# An antibody Fv against a Nocardioides DUF5994 family protein

The starting design was an antibody Fv modelled against strands and neighbouring loops of a DUF5994 family protein from Nocardioides.

Target sequence: MVTSIGPTPTTPRVALRLRMLDDAGGDRGPHGYWWPQSRDLPLELADLVDGMPPAWGNVLRAVYSPPDWDQRVRRVPVARGTIKTGCFPDDDTQRMQLLMWDHRLLSIVVIPAGSDADEAALTLSRGSGHDEARGGA

Starting design: VH: QVQLVQSGAEVKKPGASVKVSCKAFGYTFTSHLIHWVRQAPGQGLEWVGWINPKKGTTNYAQKFQGRVTMTRDTSISTAYMELSRLRSDDTAVYYCARFISPIDSLDIWGQGTMVTVSS VL: DIQMTQSPSSVSASVGDRVTIACRASESTDAVVNWYQQRPGKAPQLLIYADFLLQSGVPSRFSGSGSGTDFTLTINSLQPEDFATYYCQQEYNFRLTFGGGTKLEIK

The predicted pose of the binder on its target:
């Protein structure tokens, strides 16, 4: 038996808070909205990568916006191995840009972890092309 | 047809300055860094620096610090690189190239501008 | 600053050969490595990005691999149009560094 007296989590995590857009605009997105649970980049990026809906494929590399996070790292452990990461010092886009294994480039809006819960939830729910009457001809 | 089109060849004397232009077509100019890379005759590629066209911020290779100035005009989607106090070993083809994240590579290159520095 | 050392500096090979070009970084940074092809008189073109992904239109006979400080570009079944100079490139501290180049000549 491999049972151990493991620690009980002291900071409970919730399910990944991600909304992918079925009909994203342009090649620059946004393709989704993400509300991470902290500013801990390795922890939160692994959550995003491991929780990415299968229809969107597998993440190869991520480029983050430095003001969104407390760390600067070049590699993050994930369930399927590791992914390389990058950033630029004046990149303040509030985006997580993803290179997928099928070569797609995805741009995910990062809702700050400390955002008001009602406002963040509204932003997540409005991430789809909900106002087609105004964009249609 | 994403492309970068550079200004024509330049012949300069030592001590002069040169300003090379790089006009972007077919994409949103302010969404991507423009890098400058040079190549002396028969030599390899040498990174000069980059400009962020949205913010106008720059980063120069240490070798060129104090002699290079990169600017842009967003109204005509054009980046510029000016190199001052030219020497004969500045003779090179100067390329502009678009940087694309998250690929983090130079995916589109200009045709190059030959700058010749001679007496 | 990171230095990228390419070897060999030049190679002659025949059509159909397998050619391997090495690129070594002076230290491990976990940054991706990109490869460029430059045909004589032309601007460089992106060939491989993110260590091993082929740019659109690049034939599958090209491949990239490596990790840490050691990276390779391999051309299987060399073709006449592959005559060119090849450069590796890495980013560190928001600065780019190119290898010295490898000139490939077809016999």
């Amino acid at each position: 038996m491999v049972t151990s007296i493991g620690p009980t989590p002291t900071t409970p995590r919730v399910a990944l808070r991600l909304r992918m857009l079925d009909d994203a605009g342009g090649d620059r997105g946004p393709h989704g909205y993400w509300w991470p649970q902290s500013r801990d980049l390795p922890l939160e990026l692994a959550d995003l990568v491991d929780g990415m809906p299968p229809a969107w494929g597998n993440v190869l590399r991520a480029v983050y916006s430095p003001p969104d996070w407390d760390q600067r790292v070049r590699r993050v452990p994930v369930a399927r191995g590791t992914i390389k990461t990058g950033c630029f010092p004046d990149d303040d886009t509030q985006r997580m840009q993803l290179l997928m294994w099928d070569h797609r480039l995805l741009s995910i809006v990062v809702i700050p972890a400390g955002s008001d819960a009602d406002e963040a939830a509204l932003t997540l729910s409005r991430g789809s092309g909900h106002d087609e009457a105004r964009g249609g001809a | 047809q994403v492309q970068l089109v550079q200004s024509g060849a330049e012949v300069k004397k030592p001590g002069a300055s040169v300003k090379v232009s790089c006009k972007a077509f077919g994409y949103t100019f302010t969404s991507h860094l423009i890098h400058w890379v040079r190549q002396a005759p028969g030599q390899g590629l040498e990174w000069v620096g980059w400009i962020n066209p949205k913010k106008g911020t720059t980063n120069y290779a240490q070798k060129f610090q104090g002699r290079v100035t990169m600017t842009r005009d967003t109204s005509i989607s054009t980046a510029y690189m000016e190199l001052s106090r030219l020497r004969s070993d500045d003779t090179a083809v100067y390329y502009c190239a678009r940087f694309i994240s998250p690929i983090d590579s130079l995916d589109i290159w200009g045709q190059g501008t030959m700058v010749t520095v001679s007496s | 600053d990171i230095q990228m050392t390419q070897s060999p500096s030049s190679v002659s090979a025949s059509v159909g050969d397998r050619v391997t070009i090495a690129c070594r970084a002076s230290e491990s940074t976990d940054a991706v490595v990109n490869w460029y092809q430059q045909r004589p008189g032309k601007a460089p073109q992106l060939l491989i990005y993110a260590d091993f992904l082929l740019q659109s239109g690049v034939p599958s006979r090209f491949s990239g691999s490596g990790s840490g400080t050691d990276f390779t570009l391999t051309i299987n079944s060399l073709q006449p149009e592959d005559f060119a100079t090849y450069y590796c490139q890495q980013e560190y501290n928001f600065r780019l560094t190119f290898g010295g180049g490898t000139k490939l000549e077809i016999k």

Numbering is sequential along each chain. Binder residues carry H: (heavy) or L: (light), and unprefixed residues are the target's. All structures, and all verdicts on whether binding rose, fell or held, came from computation rather than measurement.

In CDR-H3, H:Pro102 rested on a largely hydrophobic patch of Val63, Gln97, Leu98, Leu99 and Leu105, while H:Asp104 paired with Arg61. CDR-H2 hydrogen-bonded to Asp90. The light chain covered Leu60, Trp101, His103 and Cys87 through Pro89, and its acidic residues met Arg74, Arg75 and Lys84. Each mutant was made from the incumbent, the best design so far, and compared with it.

## 1. L:Asp30 and L:Leu53

Glutamate in place of L:Asp30, with glutamine in place of L:Leu53, was predicted to destabilize the complex greatly. The aspartate had formed a salt bridge with Arg75, and the leucine had touched Leu60, Leu99 and His103. The mutant could not be placed reliably, so a poor fit of polar glutamine among leucines is only an inference.

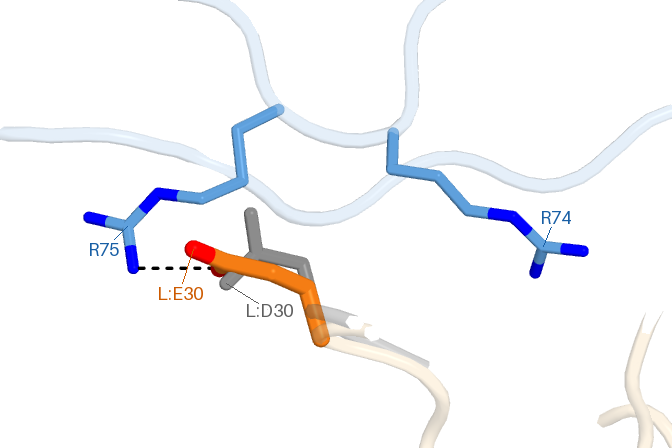
Glutamate in place of L:Asp30, with the old side chain gray, the new one orange, and the target's Arg74 and Arg75 blue. Only one of the repeated predictions is pictured each time, with dashes for its possible hydrogen bonds; only those that persist from model to model count as bonds in the text.

## 2. H:Pro102 and L:Phe52

With valine in place of H:Pro102 and proline in place of L:Phe52, predicted affinity decreased. No dependable binding geometry emerged. In CDR-L2, the phenylalanine had lain against Leu60 and Trp101; proline removed that aromatic surface and may have distorted the loop.

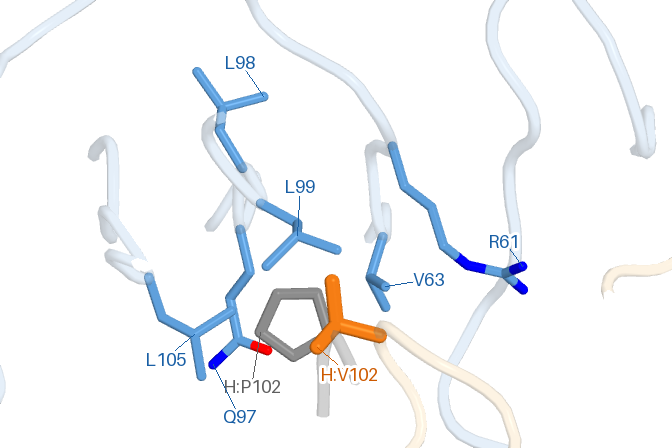
Valine in place of H:Pro102, among Arg61, Val63, Leu99 and Leu105.

## 3. H:Asp104 and L:Phe94

Arginine in place of H:Asp104 and methionine in place of L:Phe94 lowered predicted affinity. Although the resulting pose was uncertain, arginine would turn the attraction to Arg61 into repulsion. Methionine also replaced the CDR-L3 ring that had covered Cys87, Phe88 and Pro89.

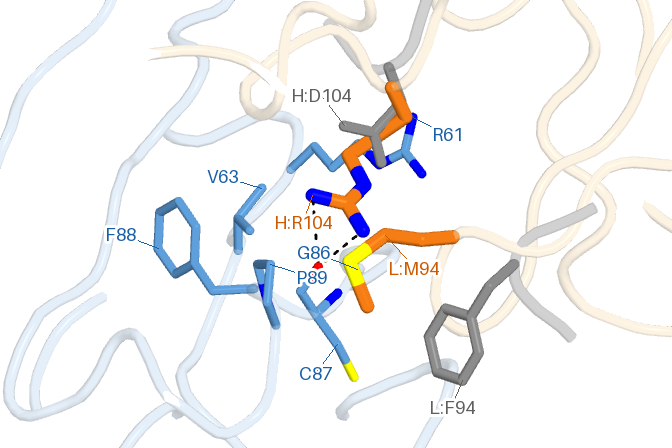
Arginine in place of H:Asp104 and methionine in place of L:Phe94, with Arg61, Cys87, Phe88 and Pro89.

## 4. L:Asp51 and L:Phe94

Leucine in place of L:Asp51, again with methionine in place of L:Phe94, decreased predicted affinity sharply. Leucine could not reproduce the aspartate's salt bridge to Lys84. That plausibly compounded the loss of the aromatic ring, but no trustworthy structure was available to confirm it.

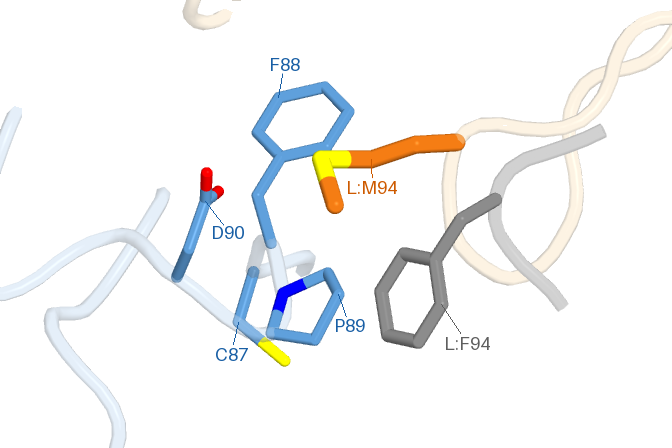
Methionine in place of L:Phe94, overlaid on the incumbent's pose beside Cys87, Phe88 and Pro89.

## 5. H:Trp50 and H:Ser101

Tyrosine in place of H:Trp50 and isoleucine in place of H:Ser101 were predicted to stabilize the complex, and this mutant became the incumbent. Serine had only grazed the target, whereas isoleucine packed against Val63, Phe88 and Pro89. The tryptophan had brushed Asp90, and tyrosine made no lasting contact. Added hydrophobic packing in CDR-H3 seemed the likelier explanation, though neither swap was tested alone.

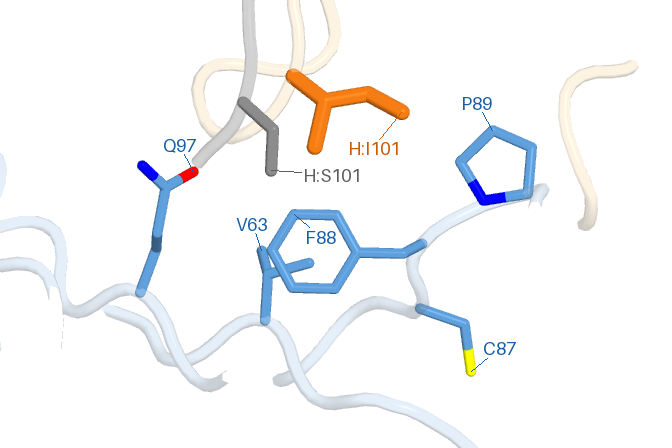
Isoleucine in place of H:Ser101, near Val63, Phe88 and Pro89.

## 6. H:Ile101 and L:Tyr92

Methionine in place of H:Ile101 and arginine in place of L:Tyr92 brought a large decrease in predicted affinity. Methionine still reached Phe88 and Pro89 but lost Val63. The tyrosine had leaned on Arg74, while the new arginine found no stable partner, perhaps because like charges repelled.

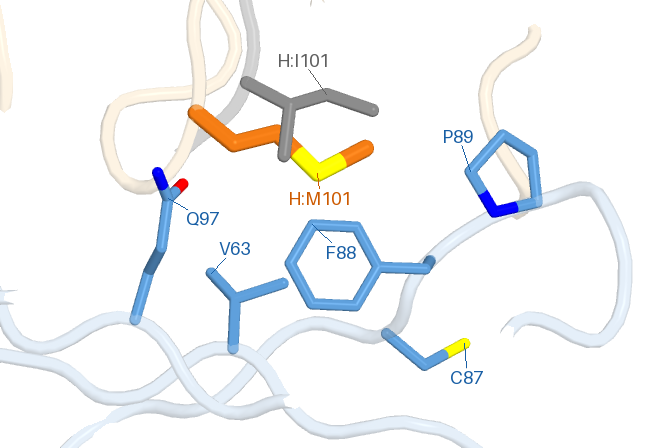
Methionine in place of H:Ile101, near Val63, Phe88 and Pro89.

## 7. L:Thr29 and L:Tyr49

The mutant with serine in place of L:Thr29 and tryptophan in place of L:Tyr49 was predicted to form a much less stable complex. Threonine had scarcely reached Arg74, but the framework tyrosine had packed against Leu99 and hydrogen-bonded to His103. Tryptophan is bulkier and lacks the hydroxyl, a possible cause that the unresolved pose left open.

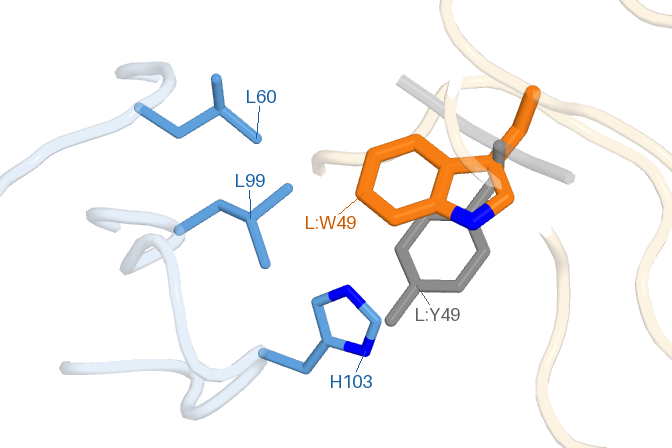
Tryptophan in place of L:Tyr49, with Leu60, Leu99 and His103.

## 8. L:Val32 and L:Tyr49

With aspartate in place of L:Val32 and histidine in place of L:Tyr49, predicted affinity fell steeply. Where valine had rested on Arg61, aspartate formed salt bridges to Arg61 and Lys84. However, histidine lost Leu99 and His103, and the L:Ala31 backbone lost its hydrogen bond to Lys84. The new charge pairs apparently did not compensate.

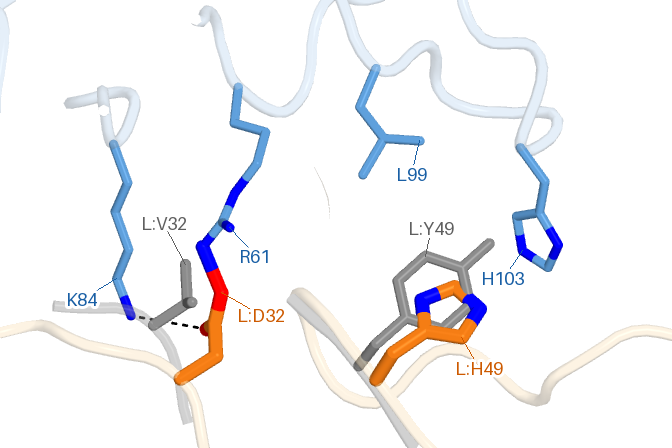
Aspartate in place of L:Val32 and histidine in place of L:Tyr49, with Arg61, Lys84, Leu99 and His103.

## 9. L:Tyr49 and L:Leu54

Leucine in place of L:Tyr49 and phenylalanine in place of L:Leu54 strongly destabilized the modelled complex. Its geometry was unreliable, but a leucine side chain cannot hydrogen-bond to His103, and L:Leu54 had been peripheral. Every replacement of L:Tyr49 fared badly, suggesting that tyrosine mattered, although each came with another swap.

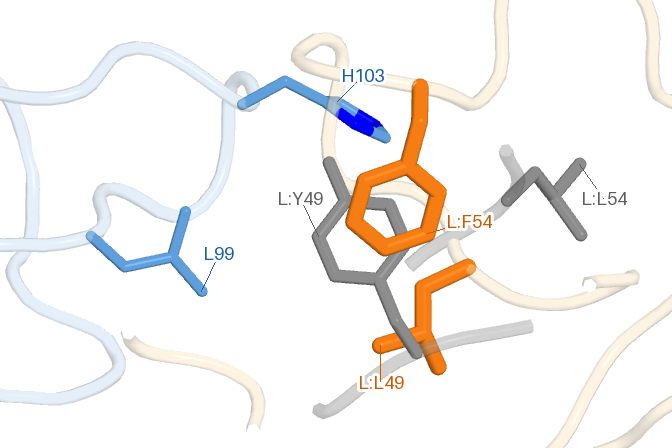
Leucine in place of L:Tyr49 and phenylalanine in place of L:Leu54, overlaid on the incumbent's pose near Leu99 and His103.

## 10. L:Phe52 and L:Leu53

Tyrosine in place of both L:Phe52 and L:Leu53 greatly decreased predicted affinity. Together the original residues had covered Leu60, Leu99, Trp101 and His103. Extra bulk and hydroxyl groups may have suited this mostly nonpolar surface poorly, though no convincing pose was obtained.

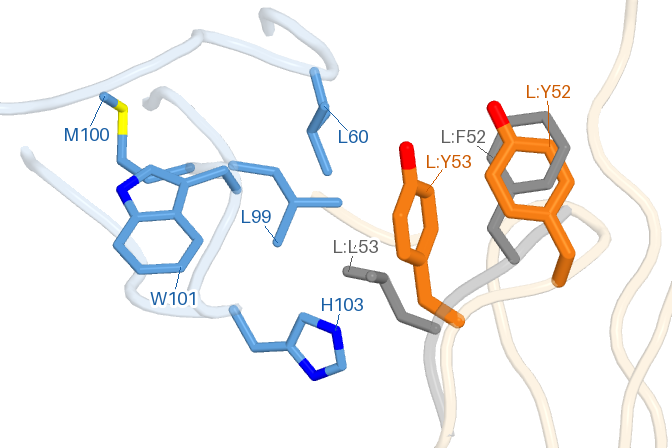
Tyrosines in place of L:Phe52 and L:Leu53, beside Leu60, Leu99, Trp101 and His103.

## 11. H:Ser31 and H:Tyr50

With aspartate in place of H:Ser31 and tryptophan back in place of H:Tyr50, predicted affinity increased, and both swaps were carried forward. Neither outgoing residue had engaged the target consistently. The CDR-H1 aspartate formed a salt bridge with Arg28, which H:Thr28 now touched too, and tryptophan lay against Pro89. H:Lys55 and H:Thr57 regained hydrogen bonds to Asp90. Either swap could have contributed.

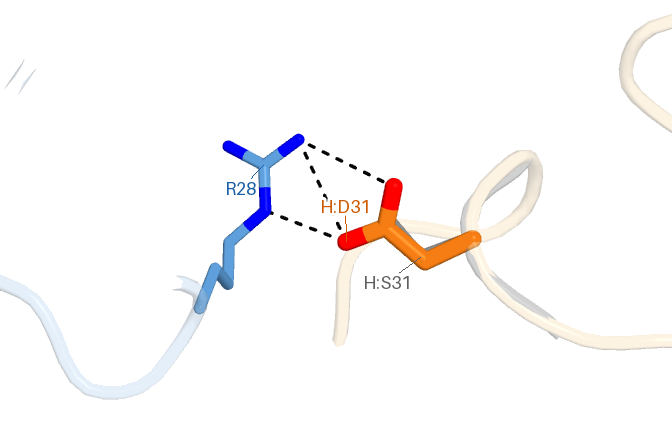
Aspartate in place of H:Ser31 near Arg28, with the old binder overlaid on the new pose.

## 12. H:Lys55 and L:Phe94

Serine in place of H:Lys55 and glutamate in place of L:Phe94 were predicted to destabilize the complex severely. Serine gave up lysine's hydrogen bond to the Asp90 backbone and its salt bridge to Asp92. Glutamate left Cys87, Phe88 and Pro89 and merely skimmed Arg72. Both charge pairing and nonpolar packing thus suffered along one stretch of the target.

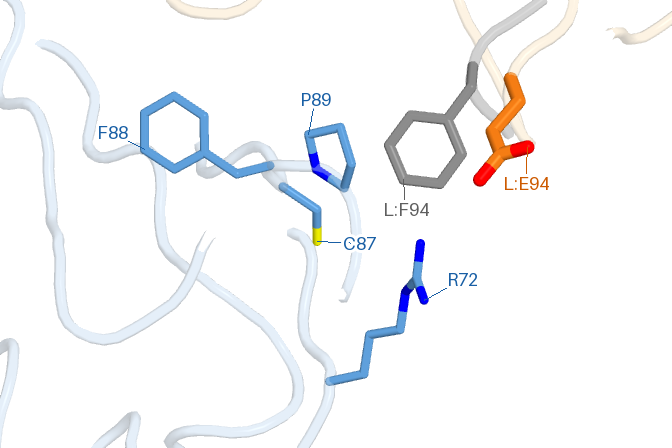
Glutamate in place of L:Phe94, with Arg72, Cys87, Phe88 and Pro89.

## 13. H:Pro102 and L:Val32

Valine in place of H:Pro102 and proline in place of L:Val32 increased predicted affinity, giving a new incumbent. Each kept its predecessor's contacts, which therefore did not explain the gain. Elsewhere, the H:Ile101 backbone bonded to Arg61 and H:Lys54 paired with Asp92, while CDR-L1 lost backbone bonds to Arg74 and Lys84. The same valine appeared in mutant 2, hinting that proline in place of L:Phe52 had caused that decline.

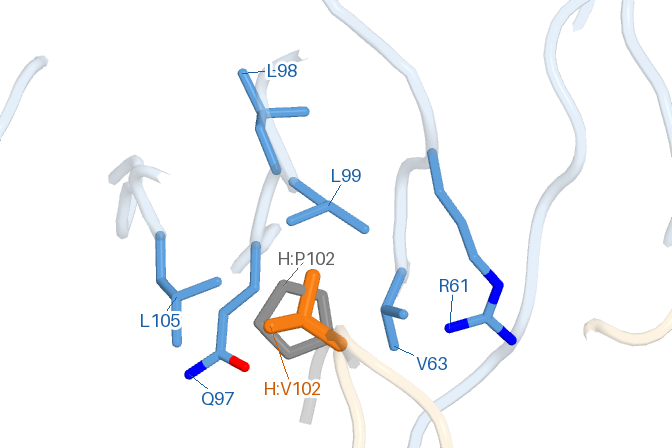
Valine in place of H:Pro102, with Arg61, Val63, Gln97, Leu98, Leu99 and Leu105.

## 14. L:Ala50 and L:Asp51

Tyrosine in place of L:Ala50 and serine in place of L:Asp51 were predicted to destabilize the complex. Tyrosine packed against Leu60, Arg61 and Leu99, where alanine had made little contact, and serine dropped an already marginal contact with Lys84. Salt bridges from H:Asp104 to Arg61 and H:Lys54 to Asp92 disappeared, possibly outweighing the added packing.

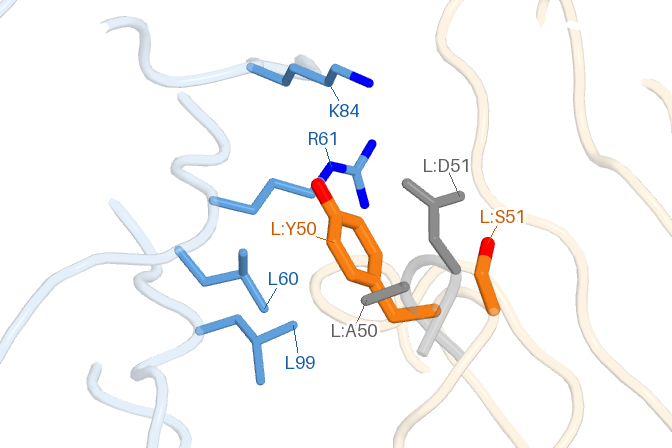
Tyrosine in place of L:Ala50 and serine in place of L:Asp51, with Leu60, Arg61, Lys84 and Leu99.

## The resulting design and the target's preferences

Mutant 13 ranked best overall, far above the start in predicted affinity. It differed from the start by H:Asp31, H:Ile101, H:Val102 and L:Pro32.

Final design: VH: QVQLVQSGAEVKKPGASVKVSCKAFGYTFTDHLIHWVRQAPGQGLEWVGWINPKKGTTNYAQKFQGRVTMTRDTSISTAYMELSRLRSDDTAVYYCARFIIVIDSLDIWGQGTMVTVSS VL: DIQMTQSPSSVSASVGDRVTIACRASESTDAPVNWYQQRPGKAPQLLIYADFLLQSGVPSRFSGSGSGTDFTLTINSLQPEDFATYYCQQEYNFRLTFGGGTKLEIK

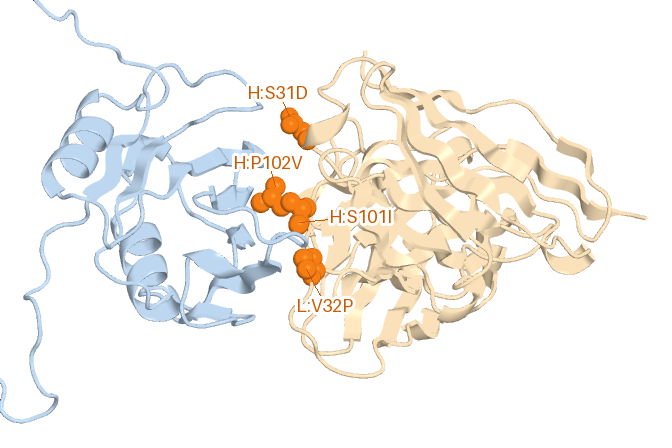
The whole final complex, with the target pale blue, the binder pale orange and side chains that differ from the start as orange spheres.

The predictions favored a hydrophobic centre: branched side chains at H:101 and H:102 around Val63, phenylalanine at L:94 against Cys87 through Pro89, and L:Phe52 and L:Leu53 over Leu60. Tyrosine at L:49 offered both packing and a hydrogen bond, and compact, uncharged proline was accommodated at L:32.

Around that centre they favored complementary charges, with aspartates at H:31, H:104 and L:30 facing Arg28, Arg61 and Arg75, and CDR-H2 lysines and polar groups facing Asp92 and Asp90. Since swaps came in pairs, these individual preferences remain inferences. The predictions argued against replacing L:Tyr49 or L:Phe94, adding polarity over the Leu60 patch, setting arginine opposite arginine, and gaining packing at the expense of the Arg61 salt bridge.